A phenylalanine on a helix of NusG, a transcription termination/antitermination protein from Rhodobacterales, offers its greasy ring to the two-helix, 77-residue minibinder studied here. All structures and binding effects below are computed, not measured.

Target sequence: MLNWYLVQLKPNGHRLAKANLERQGFKTFLPLQNVTKRSAHKFVDRNVPLFPGYMFVELDTSQNAWRKVNSTLGVARIVSLGGTPTPVPSAIVNEFISRCDDGGVLRPIQGLEVGQDVQVLRGPFADFVAKVEEISPDQRVWILIDLLGQSSRISVAEDAIALAS

Starting binder: NKKEELEKELFKIRVKKYQAKEVISKILDKQIKEAKKQGDEKALKKYEELKEFFERKFDDKFEDQEEKIEEELEKLE

Predicted structure:
Amino acid sequence: MLNWYLVQLKPNGHRLAKANLERQGFKTFLPLQNVTKRSAHKFVDRNVPLFPGYMFVELDTSQNAWRKVNSTLGVARIVSLGGTPTPVPSAIVNEFISRCDDGGVLRPIQGLEVGQDVQVLRGPFADFVAKVEEISPDQRVWILIDLLGQSSRISVAEDAIALAS
Amino acid sequence: NKKEELEKELFKIRVKKYQAKEVISKILDKQIKEAKKQGDEKALKKYEELKEFFERKFDDKFEDQEEKIEEELEKLE
Repeated sequence: MLNWYLVQLKPNGHRLAKANLERQGFKTFLPLQNVTKRSAHKFVDRNVPLFPGYMFVELDTSQNAWRKVNSTLGVARIVSLGGTPTPVPSAIVNEFISRCDDGGVLRPIQGLEVGQDVQVLRGPFADFVAKVEEISPDQRVWILIDLLGQSSRISVAEDAIALAS
Repeated sequence: NKKEELEKELFKIRVKKYQAKEVISKILDKQIKEAKKQGDEKALKKYEELKEFFERKFDDKFEDQEEKIEEELEKLE
């Protein structure tokens, strides 16, 4: 029976571990995120693991498969909560796969729409949940926020909110 | 310019944190509810430990990234 597991990686070992696990015939998933990093007075985009130091591997529950994974170059160990390797529900892995592009990079949130609940991420109303009222073509979003029993309409940058649900 | 780039990066980090937390919470909370309904104490403990593991590992990584950017923003203010 095949289950998904987390493996802990050696430092900077995610590419080596992925290659060696796949060479042995294991199916892997390494979710990535795009980050902007400041280097030498410029900003450079690069893809780094979504779960630093960890990746997913699909394997059977045999002791032979666990031993092979634990001895793979780049792998520190299979994650074992409570003394035995802990299976990860496949629904979690499949949901992350569906949210990533073909290269395993997590896609940005799509489909901001009027009427959605959003969380304000910065500014004087940070952490408030508000409802989208209007989306402007200049990357501004008007939101309705409840203050002291009254709705106030404020304008925020599109990048200052996230979907609440 | 520089402030705007840092604010965009902070937003991207928070959005990714929210997306990943949503996936984990939605699925594990459903499994936890089912385990409670069936009285399956072993499954309940397993899913609760797994949820805490994901939350802890996510929070540590995103806190480090957020702190670095927040420190640079403070220098510009």

That ring is the target's Phe96, which meets the binder's first helix, while the second helix lies against the target's Phe51 and Tyr54. Each step edits the binder and is compared with the reference, the best design so far.

## Step 1: positions 7 and 20

Is Glu7→Tyr/Ala20→Met likely to hurt the interaction? Yes, the prediction is worse, and the starting design remains the reference.

Position 7 makes no steady contact either way. Met20 touches the target's Phe96 as alanine did, but the pose shifts and binder Glu22 loses its salt bridge to target Arg99. Methionine may be too bulky here.

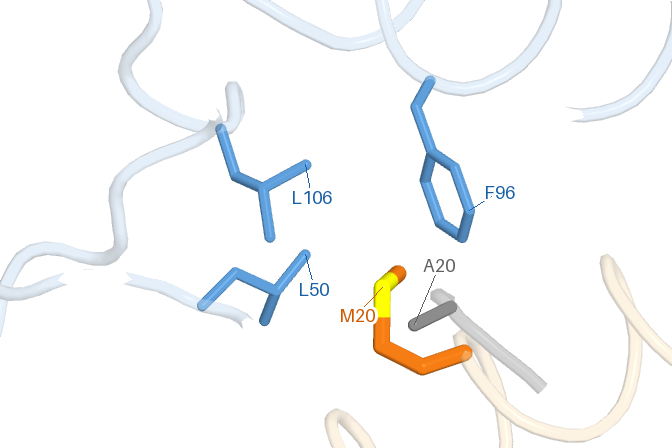
Ala20→Met near target Leu50, Phe96 and Leu106, with the old side chain gray, the new one orange and target residues blue. Dashes in these pictures mark polar contacts in a single prediction; the text follows the consensus of the predictions, so the two can differ.

## Step 2: positions 50 and 58

Will the Leu50→Lys/Phe58→Lys variant bind worse? Yes, far worse in the prediction, so it is discarded.

Binder Leu50 grazed the target around Leu81 and Val88, and Phe58 rested on target Phe51. Neither lysine keeps a steady contact, and the binder adopts a different pose. Charges probably suit this oily surface poorly.

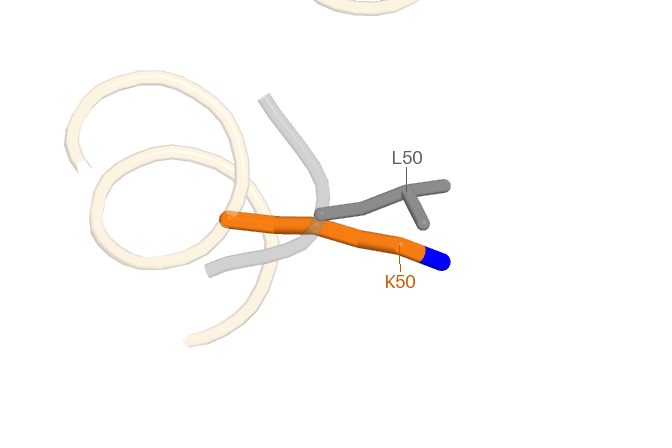
Leu50→Lys, with the old binder laid onto the new pose and no target residue close enough to draw.

## Step 3: positions 23 and 57

Is the effect of Val23→Ile/Lys57→Ile on affinity positive, negative or null? It is predicted to be positive, and this becomes the reference.

Ile23 keeps valine's contacts with target Glu95, Phe96 and Arg99, though not Ile92. Lys57 lay against target Tyr54, and Ile57 also reaches Phe51. A branched hydrocarbon plausibly suits these rings, offsetting the Glu22 salt bridge lost as the pose shifts.

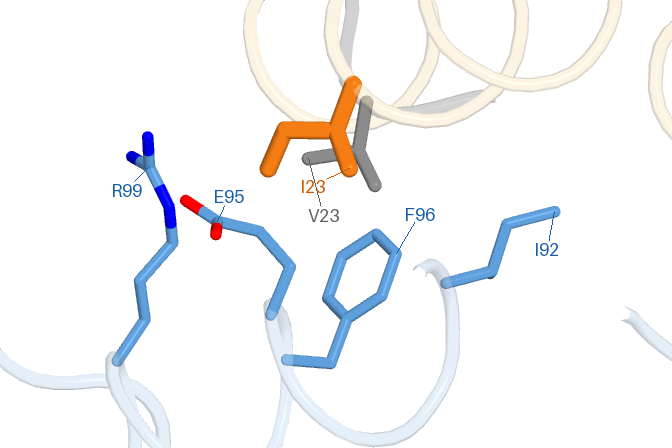
Val23→Ile with target Ile92, Glu95, Phe96 and Arg99.

## Step 4: positions 16 and 65

Should we expect Lys16→Ile/Gln65→Met to hurt? No, the prediction improves, and both edits join the reference.

Ile16 gives up lysine's hydrogen bond to the target's Asn34 backbone, keeps touching Gln33 and adds Leu106. In the shifted pose, binder Lys12 takes over that bond. Gln65 only brushed target Gln33, and Met65 brushes Val35 too. Extra nonpolar contact may explain the gain.

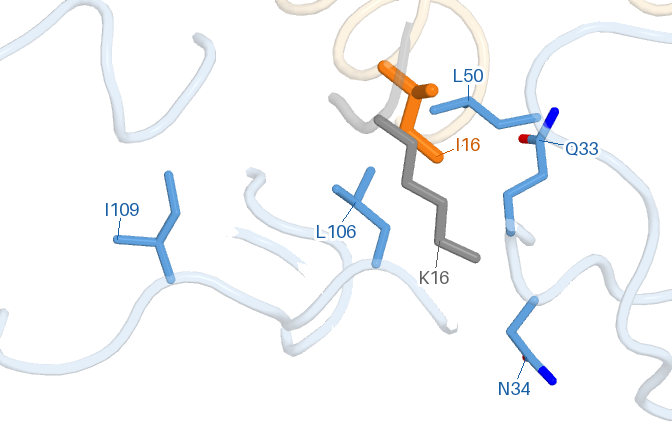
Lys16→Ile with target Gln33, Asn34, Leu50, Leu106 and Ile109.

## Step 5: positions 3 and 28

Does Lys3→Leu/Leu28→Phe weaken binding? Yes, the predicted loss is large, and the edits are dropped.

Position 3 stays clear of the target. Phe28 meets target Pro89 and Ile92 as leucine did, but the pose moves and binder Ile24 loses target Phe51 and Phe96. The larger ring may wedge the helix away.

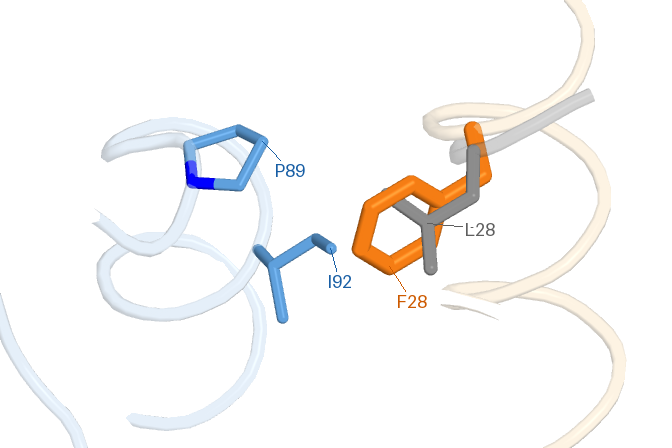
Leu28→Phe beside target Pro89 and Ile92.

## Step 6: positions 8 and 28

Which way does Lys8→Trp/Leu28→Phe move affinity? Sharply down, by prediction, so the reference stands.

Lys8 hardly reached target Asp138, while Leu28 sat against Pro89 and Ile92. The variant cannot be placed reliably, so its contacts are unknown. Suspicion falls on Phe28, shared with step 5, although it is never tested alone.

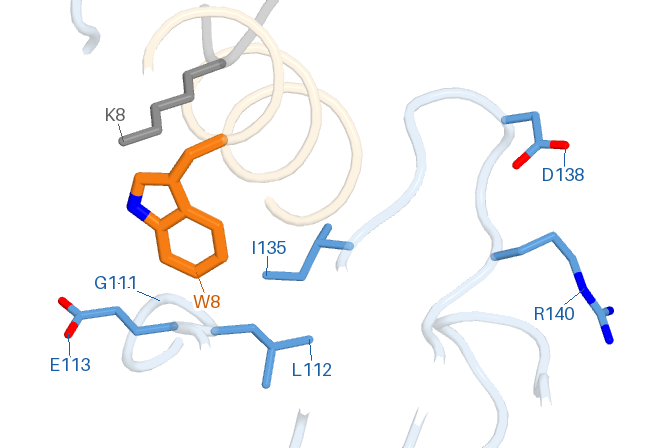
Lys8→Trp near target Leu112, Ile135, Asp138 and Arg140.

## Step 7: positions 20 and 58

Is Ala20→Leu/Phe58→Tyr likely to harm the interaction? Yes, the computed result is far worse, and neither edit is kept.

Ala20 and Phe58 lay against target Phe96 and Phe51 respectively, and no trustworthy pose emerges with their replacements. Leucine may crowd position 20, as methionine perhaps did, or tyrosine's hydroxyl may be awkward to bury.

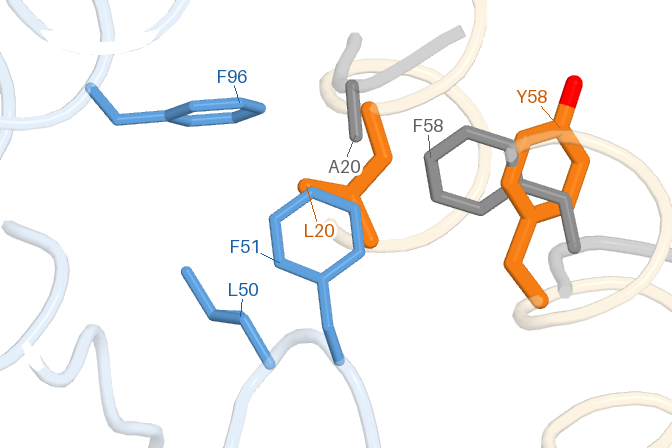
Ala20→Leu/Phe58→Tyr with target Leu50, Phe51 and Phe96.

## Step 8: positions 6 and 8

Will Leu6→Tyr/Lys8→Glu bind worse? No, about equally in the prediction, which leaves the reference unchanged.

Binder Tyr6 keeps leucine's contact with target Phe43 and adds Arg38, while Glu8 loses lysine's faint touch on Asp138. This end of the helix seems tolerant.

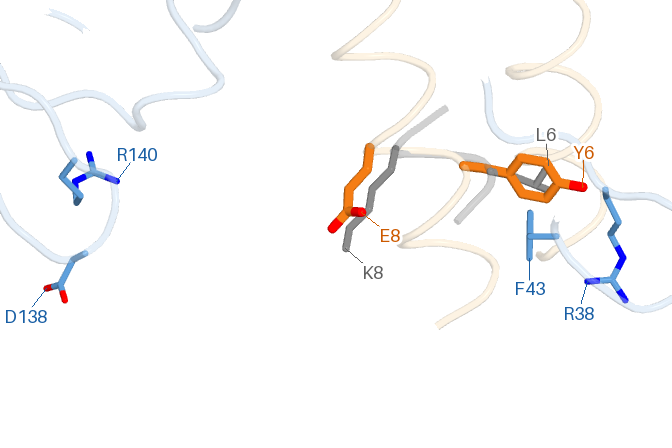
Leu6→Tyr/Lys8→Glu with target Arg38, Phe43, Asp138 and Arg140.

## Step 9: positions 18 and 53

Is the effect of Tyr18→His/Phe53→His positive, negative or null? Roughly null, as modelled, so the reference stays.

His18 touches target Asp159, where tyrosine had no steady partner. Phe53 covered target Leu6, Tyr54, Val79 and Leu81. His53 lets go of the leucines but hydrogen-bonds to Tyr54, perhaps an even trade.

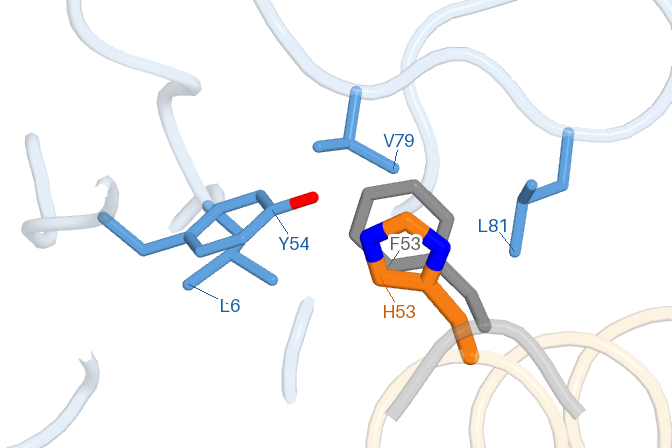
Phe53→His with target Leu6, Tyr54, Val79 and Leu81.

## Step 10: positions 12 and 57

Would Lys12→Tyr/Ile57→Val hurt? Yes, severely according to the prediction, and the pair is set aside.

Lys12 bonded to the target's Asn34 backbone and touched Asp138, while Ile57 leaned on target Tyr54. With no dependable new pose, we can only infer that losing the flexible amine, shortening position 57, or both may be costly.

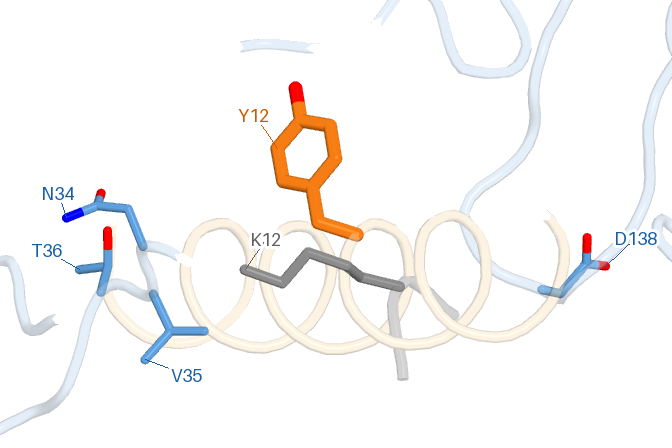
Lys12→Tyr near target Asn34, Val35, Thr36 and Asp138.

## Step 11: positions 22 and 23

Is the Glu22→Asp/Ile23→Phe variant a weaker binder? Yes, it is predicted to be, and the reference holds.

The shorter Asp22 loses the salt bridge that glutamate now makes with target Arg122. Phe23 keeps isoleucine's partners, target Glu95, Phe96 and Arg99, but the pose shifts and binder Ile24 leaves target Phe51. Lost reach or added bulk could be responsible.

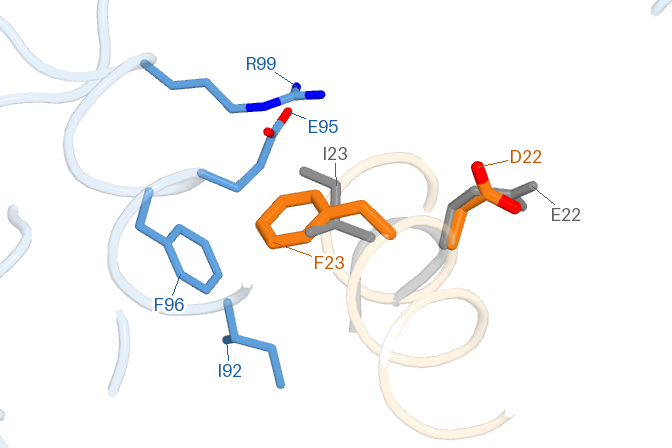
Glu22→Asp/Ile23→Phe near target Ile92, Glu95, Phe96 and Arg99, with the old binder laid onto the new pose.

## Step 12: positions 5, 18 and 19

What does Glu5→Asn/Tyr18→Asn/Gln19→His do to affinity? Little in either direction, by prediction, so nothing is carried forward.

Asn5 loses glutamate's contact with target Phe43, position 18 still has no steady partner, and His19 touches target Ile109 where glutamine touched Asp159. These contacts appear negotiable.

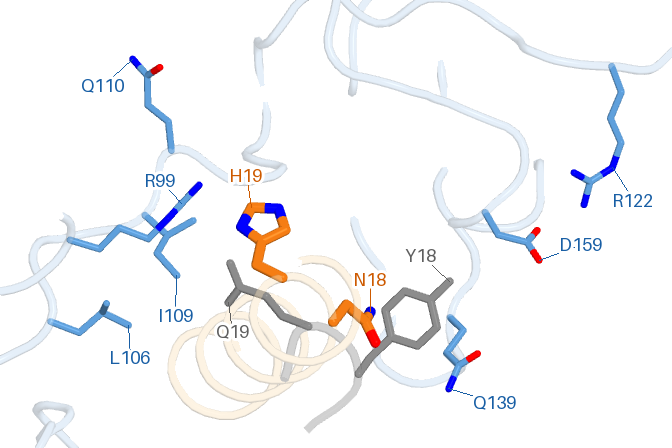
Tyr18→Asn/Gln19→His with target residues including Arg99, Ile109, Arg122 and Asp159.

## Step 13: positions 11, 46 and 58

Is Phe11→Arg/Lys46→Ala/Phe58→Leu likely to hurt? No, it is predicted to help, and it becomes the reference.

Phe11 lay on target Arg140, whereas Arg11 forms a salt bridge with Glu158. Ala46 drops lysine's glancing contact with target Thr86 and Pro87. Leu58 stays on target Phe51, and binder Phe54 gains target Phe56 and Val88. Charge pairing and a snugger nonpolar fit may both contribute.

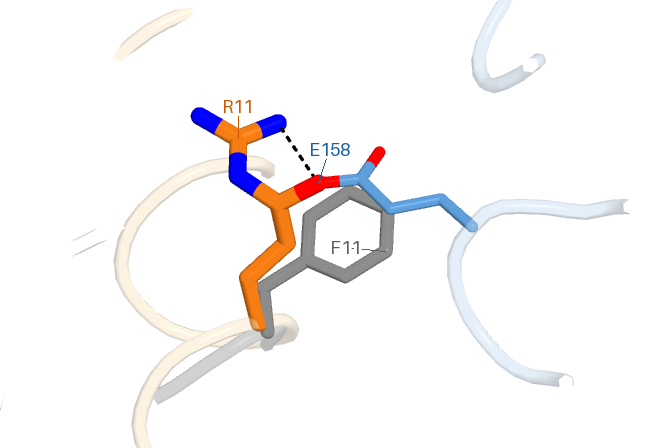
Phe11→Arg with target Glu158, the old binder laid onto the new pose.

## Step 14: positions 13 and 72

Will Ile13→Met/Glu72→Asp bind worse? No, the predicted binding is about the same, and the reference is retained.

Ile13 just grazed target Gln33, while Met13 settles on Gln33 and Val35. The shorter Asp72 loses glutamate's salt bridge to target Arg38. The two changes may cancel, or both may matter little.

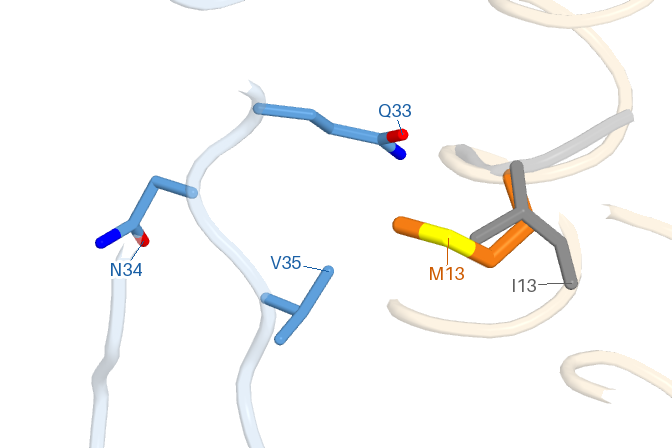
Ile13→Met with target Gln33, Asn34 and Val35.

## Step 15: positions 15, 26 and 53

Is the effect of Val15→Asn/Lys26→Arg/Phe53→Lys positive, negative or null? The predicted effect is positive, and the edits are kept.

Val15 rested on target Ile109, whereas Asn15 hydrogen-bonds to its backbone and touches Pro108. Unlike lysine, Arg26 forms a salt bridge with target Glu95, despite the like-charged Arg99 nearby. Lys53 gives up phenylalanine's contacts with target Leu6, Val79 and Leu81 but hydrogen-bonds to Tyr54, as histidine did. The new polar pairings probably help, though none is tested alone.

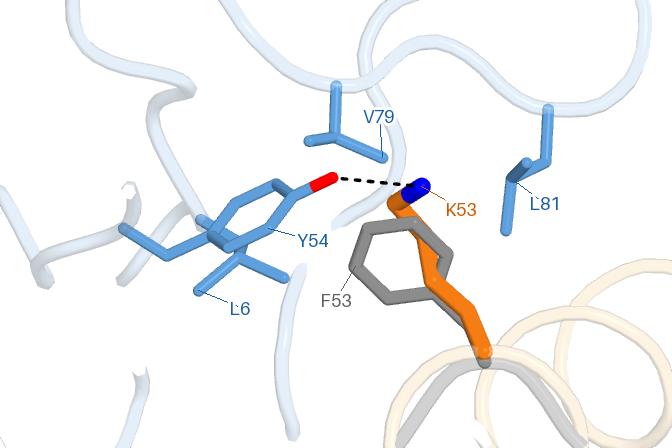
Phe53→Lys with target Leu6, Tyr54, Val79 and Leu81.

## The design and its target

The best design combines steps 3, 4, 13 and 15. It is predicted to bind far better than the start, with a confidently modelled interface.

Final binder: NKKEELEKELRKIRNIKYQAKEIISRILDKQIKEAKKQGDEKALKAYEELKEKFERILDDKFEDMEEKIEEELEKLE

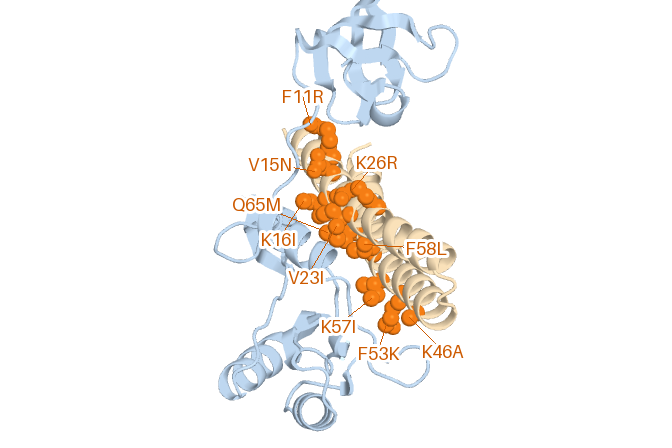
The final complex, with the target pale blue, the binder pale orange and side chains that differ from the start as orange spheres.

The predictions favor a closely fitted nonpolar core, although edits always come in groups and individual credit is inferred. Binder Ala20, Ile23 and Ile24 cover target Phe96, while Ile27 and Leu28 meet Ile92 and Ile16 meets Leu106. On the second helix, Phe54, Ile57 and Leu58 gather around target Phe51.

Around that core, they favor polar side chains that reach a partner: binder Lys12 to target Asn34 and Thr36, Asn15 to the Ile109 backbone, Arg26 to Glu95 and Lys53 to Tyr54. Binder Arg11 ends up against target Pro137, so its earlier salt bridge seems dispensable.

The predictions argue against enlarging binder position 20, placing aromatic rings at 23 or 28, putting lysines at 50 and 58 or tyrosine at 58, and shortening Glu22 or Ile57 or replacing Lys12 with a ring. This target appears to want snug, greasy side chains at the center and well-placed hydrogen bonds and charges at the rim.